# Mutating a nanobody against a Sigma-70-like protein

The starting design is a 121-residue nanobody (VHH) that lies across the helices of its target, a Sigma-70-like protein from Dinghuibacter silviterrae.

Target sequence: MDMSIQKTPEHDLSDLLTGIRKGDLFAFKKVVALYQDFVNEACFAVLRNKDQAIEAGSRVFQMLWDNRSDISSRTLIKTYLTMAAYEVCKAQRRGSVPETPAIIPREKRTVRR

Starting design: QVQLVESGGGLVQAGGSLRLSCAASGFTVSTHFIYWYRQAPGKEREWVAAIIGPVDLTRYADSVKGRFTISRDNAKNTVYLQMNSLKPEDTAVYYCNVPKVGPGGSVYDYWGQGTQVTVSA

Folding the sequences together gives this model.
């Protein structure tokens, strides 16, 4: 069986993350569309306010974009976005500037987890 | 150096419209996230709208959705907030904001001086 022919959702995401690293706006727009509800729900769980969660979610995607040079096809994007959501929401509560996640979560050897 | 200058505020009757401008220098609006906030007397500053500059996507607080529209003119390096169907509760000083990534990936916030919007009944 030829294991290399069939693309999976994880492989398509790998291409998108590579594109983000290179500054590909189409790739970034797709990642926003795929994860905006996830991010908003993560922020809402912390902030318990819909408008504040949407505001924080926008800042989460800004953090992803501004730090795109640290992103690769091996980045665990949901984990990264969850960590970023925590930092953004924490900073929003303190009225301070959010810090980027200290550790970029990555797959160890495969694109499938 | 980054500067943001808001303009276009004023006194308007309820049901009226205003367009706010945020003229930017020191960075390019098309490549940045730009936010509008407002602060009414005696209240905390609250988020109103955002434009995700690189992909031109927009987000709005529920209280303004359908009435306010954020947009930009890249040639003028300016972001706009079109405010329609204004209500007395929209009375506030309006600020534009651009977060900027600093050394080590930290975000710096740049704010304008604000423009007053007053909506009379």
């Amino acid at each position: 069986m030829d294991m290399s022919i069939q693309k999976t959702p994880e492989h398509d995401l790998s291409d998108l993350l590579t594109g983000i690293r290179k500054g590909d706006l189409f790739a970034f727009k797709k990642v926003v569309a795929l994860y905006q509800d996830f991010v908003n729900e993560a922020c809402f769980a912390v902030l318990r306010n819909k408008d504040q969660a949407i505001e924080a979610g926008s800042r989460v995607f800004q953090m992803l974009w501004d730090n795109r040079s640290d992103i690769s096809s091996r980045t665990l994007i949901k984990t990264y976005l969850t960590m970023a959501a925590y930092e953004v929401c924490k900073a929003q509560r303190r009225g301070s500037v959010p810090e980027t996640p200290a550790i970029i979560p990555r797959e160890k050897r495969t694109v499938r987890r | 150096q980054v500067q943001l200058v808001e303009s276009g505020g004023g006194l308007v009757q309820a049901g009226g419209s205003l367009r706010l401008s945020c003229a930017a220098s020191g960075f390019t609006v098309s490549t940045h996230f730009i936010y509008w906030y407002r602060q009414a007397p005696g209240k905390e500053r609250e988020w109103v709208a955002a434009i995700i500059g690189p992909v031109d996507l927009t987000r709005y607080a529920d209280s303004v959705k359908g009435r306010f529209t954020i947009s930009r003119d890249n040639a003028k390096n300016t972001v706009y907030l079109q405010m329609n169907s204004l209500k007395p509760e929209d009375t506030a000083v309006y600020y534009c904001n651009v977060p900027k990534v600093g050394p080590g990936g930290s975000v710096y916030d740049y704010w304008g001086q604000g423009t007053q919007v007053t909506v009379s009944a």

All structures and binding effects here are computed, and none of these binders has been made or assayed. Numbering is sequential along each chain and follows no antibody scheme.

In CDR1, binder Phe33 nestles among target Phe28, Phe61 and Trp65, while CDR2 covers target Leu25 and Lys29. Framework Tyr37 and Trp47 meet the target helix around Glu55. CDR3 follows the polar stretch from target Arg59 to Asp66.

## Mutant 1: p.Arg59Ser

Binder Arg59, in CDR2, hydrogen-bonds to target Gln36 and rests against target Ile54. With serine here, the nanobody is expected to be a weaker binder, so the starting design remains the working design.

The pose shifts: Ser59 hydrogen-bonds to target Ser58, and binder Leu57 meets target Val32. Serine is probably too short to replace arginine's reach.

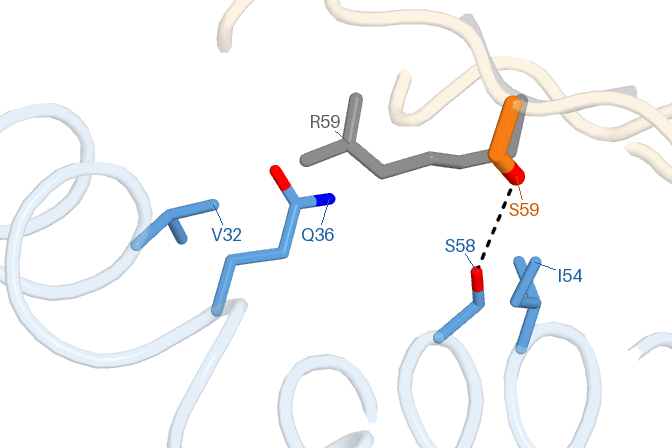
The p.Arg59Ser site, with the old side chain in gray, the new one in orange, and target Val32, Gln36, Ile54 and Ser58 in blue. Each close-up shows one of several predicted models, with close polar atoms joined by dashes; the description keeps to bonds found in a majority of the models.

## Mutant 2: p.Leu57Lys and p.Tyr108Asn

Leu57 in CDR2 leans on target Lys29, while Tyr108 in CDR3 has no consistent partner. The predicted effect is strongly negative, and neither mutation is kept.

The mutant cannot be placed reliably. Repulsion between the new lysine and target Lys29 is plausible, although the two mutations are not separated.

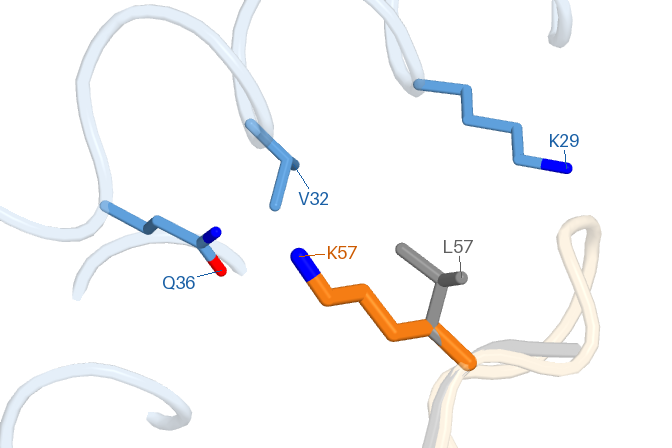
The p.Leu57Lys site, laid onto the earlier pose, with target Lys29, Val32 and Gln36.

## Mutant 3: p.Phe33Gln

Phe33 in CDR1 contacts target Phe28, Ser58, Phe61, Gln62 and Trp65. Glutamine has a negative predicted effect, so phenylalanine stays.

No dependable pose emerges. A polar amide is likely a poor substitute for a ring in this aromatic cluster.

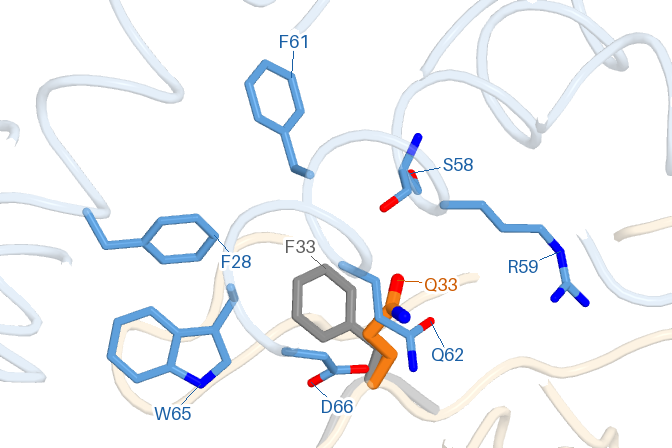
The p.Phe33Gln site, laid onto the earlier pose, with target residues including Phe28, Phe61 and Trp65.

## Mutant 4: p.Thr31Tyr, p.Pro54Leu and p.Val101Leu

Thr31 in CDR1 grazes target Trp65, Pro54 in CDR2 sits against that same ring, and Val101 in CDR3 contacts target Asp66. This mutant is expected to be a much weaker binder and is dropped.

Its placement is uncertain. Larger side chains may crowd target Trp65, or CDR2 may miss proline's rigidity, but no single mutation can be blamed.

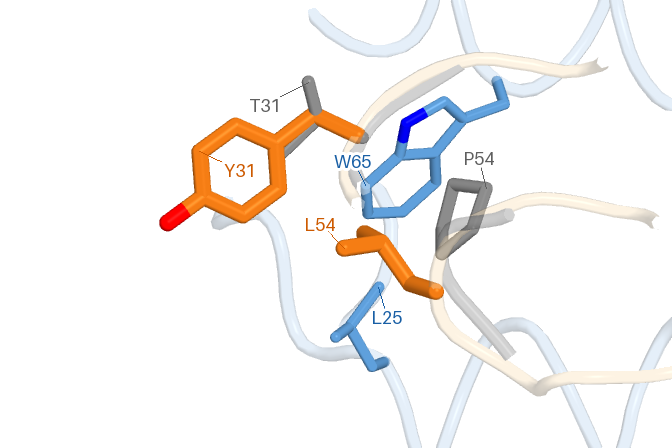
The p.Pro54Leu and p.Thr31Tyr sites, laid onto the earlier pose, with target Leu25 and Trp65.

## Mutant 5: p.Pro99Glu

Pro99 in CDR3 lies against target Gln62 and makes a backbone hydrogen bond to it. The predicted effect of glutamate is large and negative, and proline is retained.

The complex has no well-defined arrangement. Proline restricts the backbone, so it may hold the loop in the shape that the hydrogen bond needs.

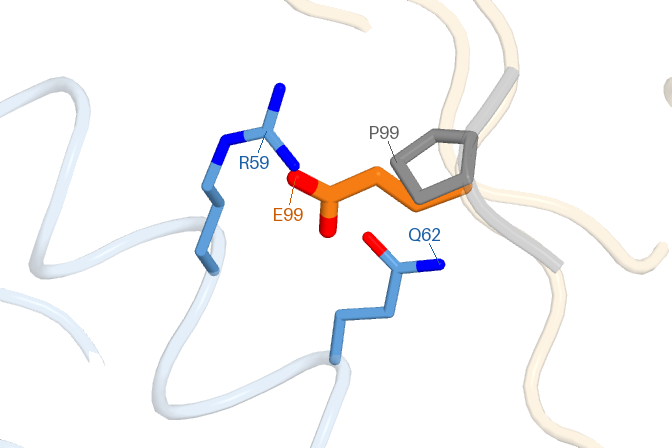
The p.Pro99Glu site, laid onto the earlier pose, with target Arg59 and Gln62.

## Mutant 6: p.Tyr35Asn

Tyr35 in CDR1 covers target Ser58 and Arg59, hydrogen-bonding to the latter's backbone and to target Gln62. A much weaker binder is expected with asparagine, and the working design is unchanged.

New contacts cannot be assigned. Asparagine can also hydrogen-bond, but it probably lacks the length and flat surface to engage this helix.

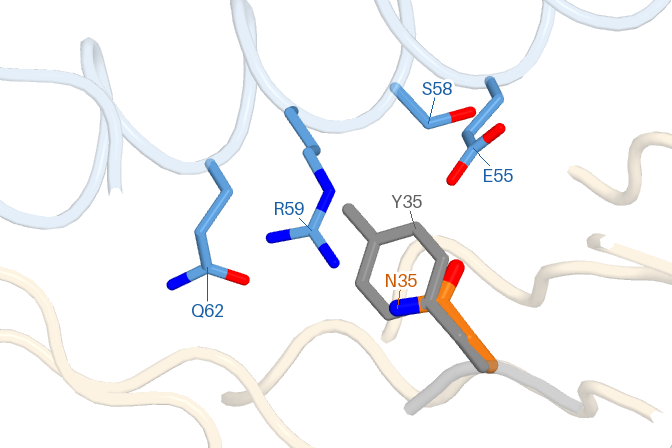
The p.Tyr35Asn site with target Glu55, Ser58, Arg59 and Gln62.

## Mutant 7: p.Ile52Val

Ile52 in CDR2 makes only glancing contact with target Phe28. Shortening it to valine has a strongly negative predicted effect, so the mutation is discarded.

The nanobody no longer settles into a reliable pose. Reach may matter here, but the faint original contact does not explain so large a loss.

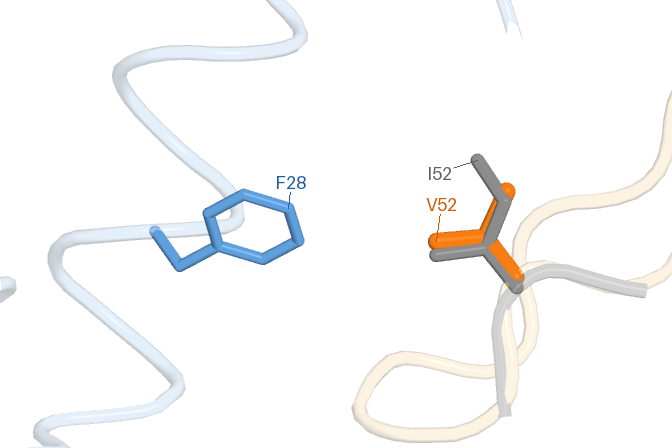
The p.Ile52Val site with target Phe28.

## Mutant 8: p.His32Ser, p.Ile52Glu and p.Val101Ile

His32 in CDR1 has no regular target contact, Ile52 brushes target Phe28, and Val101 touches target Asp66. The mutant is expected to be a stronger binder and becomes the working design.

In a shifted pose, Glu52 meets and hydrogen-bonds to target Ser58, while Ser32 remains without a partner. Ile101 lies across target Arg59, Gln62 and Met63, with backbone hydrogen bonds to target Asp66 and Asn67. Binder Gly102 and Pro103 also engage target Asn67, and Pro54 reaches target Phe28.

The losses include Tyr35's bond to the target backbone and the salt bridge from binder Asp109 to target Arg59. Broader CDR3 contact may outweigh them, though the three mutations share the credit.

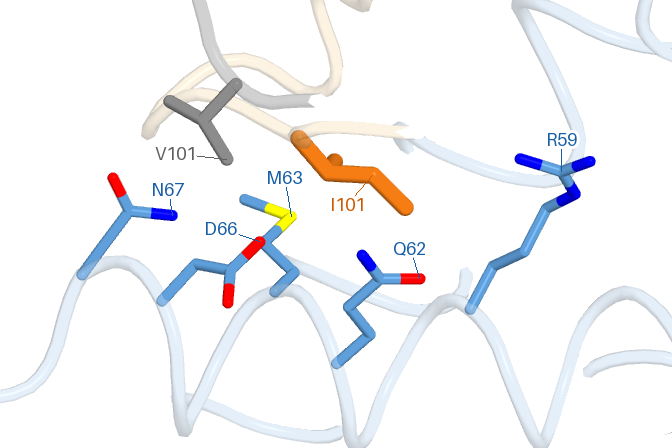
The p.Val101Ile site with target Arg59, Gln62, Met63, Asp66 and Asn67.

## Mutant 9: p.Pro54Arg, p.Pro99Lys and p.Tyr108His

Pro54 now touches target Phe28 and Trp65, Pro99 keeps its backbone bond to target Gln62, and Tyr108 has no stable contact. Together the mutations have a strongly negative predicted effect, and none is adopted.

The nanobody docks differently, with Arg54 against target Tyr86 and Lys99 skimming target Met83. Trading two rigid prolines for flexible cations may disrupt the loop shapes that fit the original site.

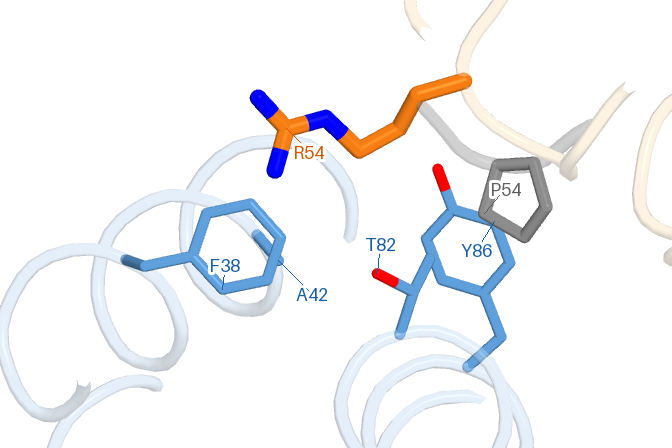
The p.Pro54Arg site, with the old binder laid onto the new pose, and target Phe38, Ala42, Thr82 and Tyr86.

## Mutant 10: p.Glu52Gly, p.Arg59Met and p.Asp109Pro

Glu52 hydrogen-bonds to target Ser58, binder Arg59 engages target Gln36 and Ile54, and Asp109 in CDR3 just reaches target Thr100. This combination is expected to be a far weaker binder and is set aside.

No trustworthy pose results. Losing two side-chain hydrogen bonds could account for this, as could a proline distorting CDR3.

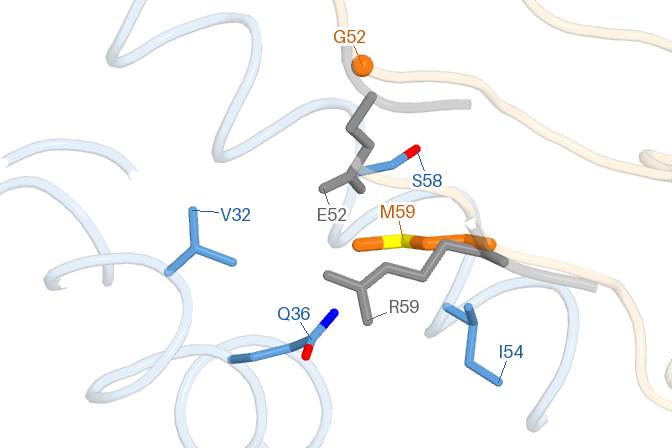
The p.Arg59Met and p.Glu52Gly sites with target Val32, Gln36, Ile54 and Ser58.

## Mutant 11: p.Pro54Ile and p.Pro103Phe

Pro54 rests on target Phe28 and Trp65, and Pro103 in CDR3 on target Asn67. The predicted effect is sharply negative, so both prolines remain.

The binding geometry is unresolved. Both replacements are hydrophobic, which suggests that compactness or backbone shape matters at one or both positions.

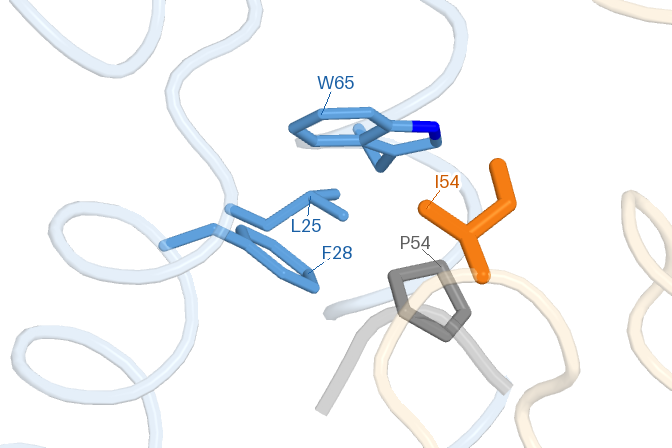
The p.Pro54Ile site with target Leu25, Phe28 and Trp65.

## Mutant 12: p.Phe33His and p.Pro103Tyr

Phe33 sits among target Phe28, Phe61, Gln62 and Trp65, while Pro103 adjoins target Asn67. Replacing both is expected to give a much weaker binder, and the working design stands.

The mutant finds no convincing position. Histidine, like glutamine earlier, may be too polar for the aromatic cluster, although the bulky Tyr103 could contribute.

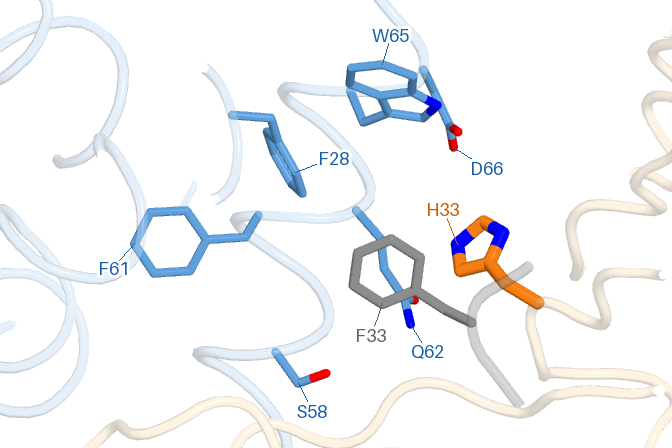
The p.Phe33His site with target residues including Phe28, Phe61, Gln62 and Trp65.

## Mutant 13: p.Tyr108Thr

Tyr108 in CDR3 makes no lasting contact with the target. The predicted effect of threonine is positive, and it joins the working design.

Thr108 has no steady partner either, but the pose shifts. Binder Asp109 regains its salt bridge to target Arg59, Pro99 settles against that arginine, and Tyr35 hydrogen-bonds to target Ser58. The benefit seems indirect, perhaps through the shape of CDR3. Asparagine and histidine appeared here only alongside other mutations, so their own effects are unknown.

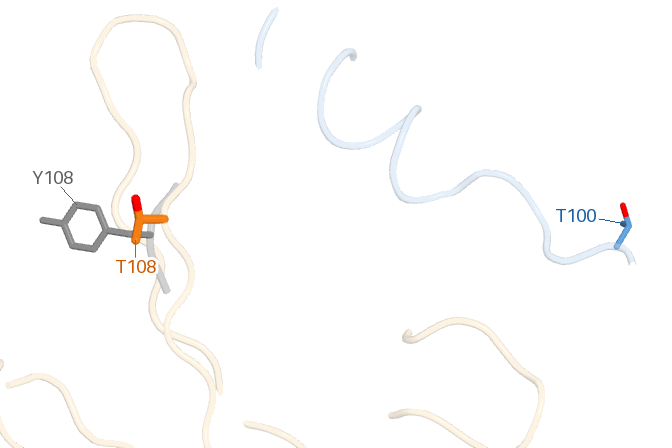
The p.Tyr108Thr site with target Thr100.

## Mutant 14: p.Tyr35Val, p.Pro54Arg and p.Arg59Glu

Tyr35 hydrogen-bonds to target Ser58 and Gln62, Pro54 contacts target Phe28 and Trp65, and binder Arg59 bonds to target Gln36. The mutant is expected to be a far weaker binder and is not carried forward.

It adopts another pose, in which Val35 has no consistent contact, Arg54 meets target Tyr86, and Glu59 forms a salt bridge with target Lys78. These contacts apparently cannot make up for those lost at the original site.

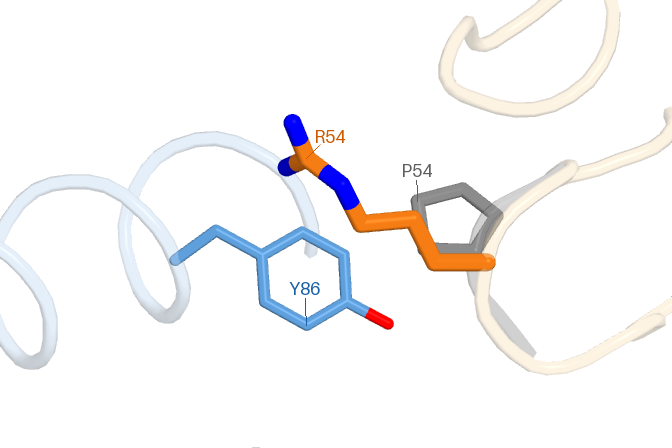
The p.Pro54Arg site, with the old binder laid onto the new pose, and target Tyr86.

## Mutant 15: p.Glu52Met and p.Val55Ile

In CDR2, Glu52 hydrogen-bonds to target Ser58, and Val55 touches target Phe28 and Lys29. The pair of mutations has a positive predicted effect, and both enter the working design.

Met52 fits against target Val32, Ser58 and Phe61, while Ile55 spans target Leu25, Phe28, Lys29 and Val32. Tyr35 loses its bond to target Ser58, and Pro54 leaves target Phe28. Fuller coverage of the hydrophobic patch probably repays these losses, though neither mutation is tried alone.

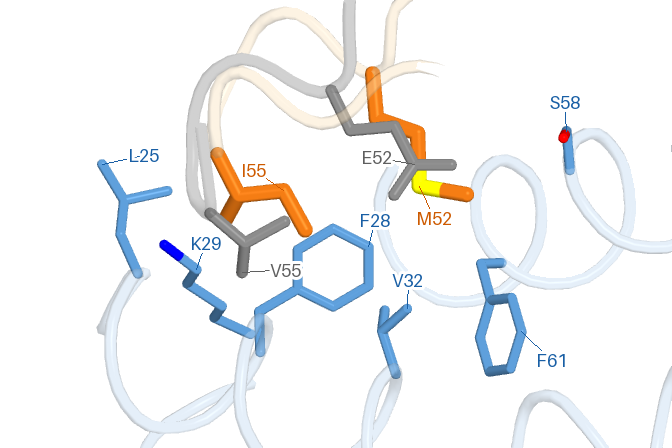
The p.Val55Ile and p.Glu52Met sites with target Leu25, Phe28, Lys29, Val32, Ser58 and Phe61.

## Mutant 16: p.Ile55Phe, p.Arg59His and p.Ile101Leu

Ile55 covers the patch around target Phe28, binder Arg59 reaches target Gln36 and Ile54, and Ile101 lies along target Arg59, Gln62 and Met63. A large negative effect is predicted, leaving the working design as it is.

The pose is too uncertain to read. Phenylalanine may be too bulky, histidine too short, or leucine unsuitably branched, and these possibilities cannot be told apart.

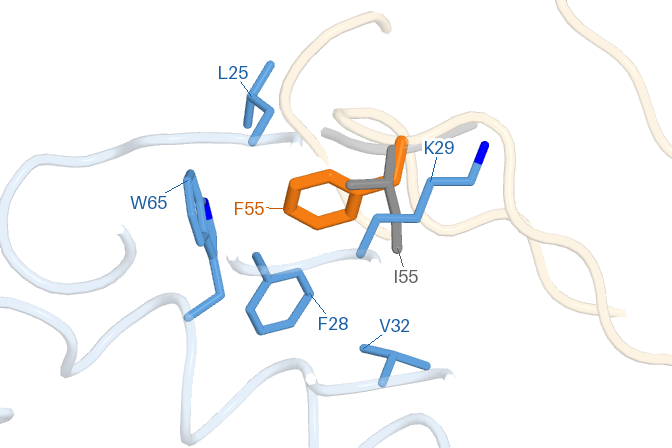
The p.Ile55Phe site with target Leu25, Phe28, Lys29, Val32 and Trp65.

## The final design

The best design is mutant 15, which carries p.His32Ser, p.Ile52Met, p.Val55Ile, p.Val101Ile and p.Tyr108Thr relative to the start. It is expected to be a much stronger binder than the starting design, and its interface is modelled with confidence.

Final sequence: QVQLVESGGGLVQAGGSLRLSCAASGFTVSTSFIYWYRQAPGKEREWVAAIMGPIDLTRYADSVKGRFTISRDNAKNTVYLQMNSLKPEDTAVYYCNVPKIGPGGSVTDYWGQGTQVTVSA

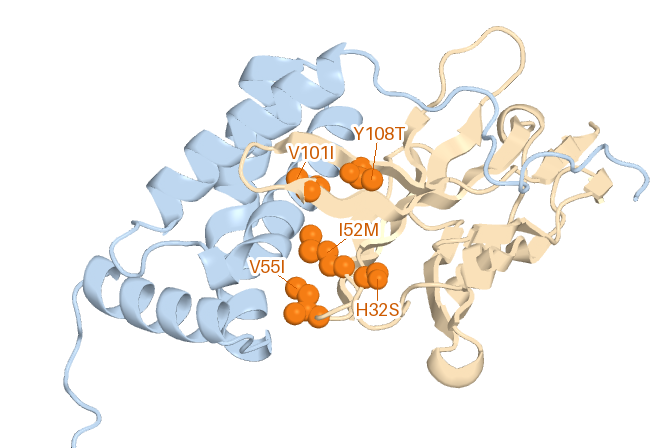
The whole final complex, with the target in pale blue, the binder in pale orange, and side chains that differ from the start as orange spheres.

## What this target wants from a binder

The predictions favor hydrophobic cover for target Leu25, Phe28, Val32, Phe61 and Trp65. The binder supplies it with aromatic Phe33, compact Pro54, branched Ile55 and long, flexible Met52.

On the polar surface, they favor side chains with reach: binder Tyr35 for target Gln62, and binder Arg59 for target Gln36. In CDR3, Pro99 and Ile101 combine close packing with backbone hydrogen bonds, and Thr108 appears to help indirectly. Framework Tyr37, Trp47 and Asp62 contact the target helix from Lys50 to Arg59, but their importance is not probed by mutation.

The predictions argue against polar residues at binder position 33, shorter side chains at 35, 52 and 59, and charged replacements for Pro99. Every mutant that replaces binder Pro54 or Pro103, or puts lysine at 57, is also expected to be a much weaker binder, although each carries other mutations too.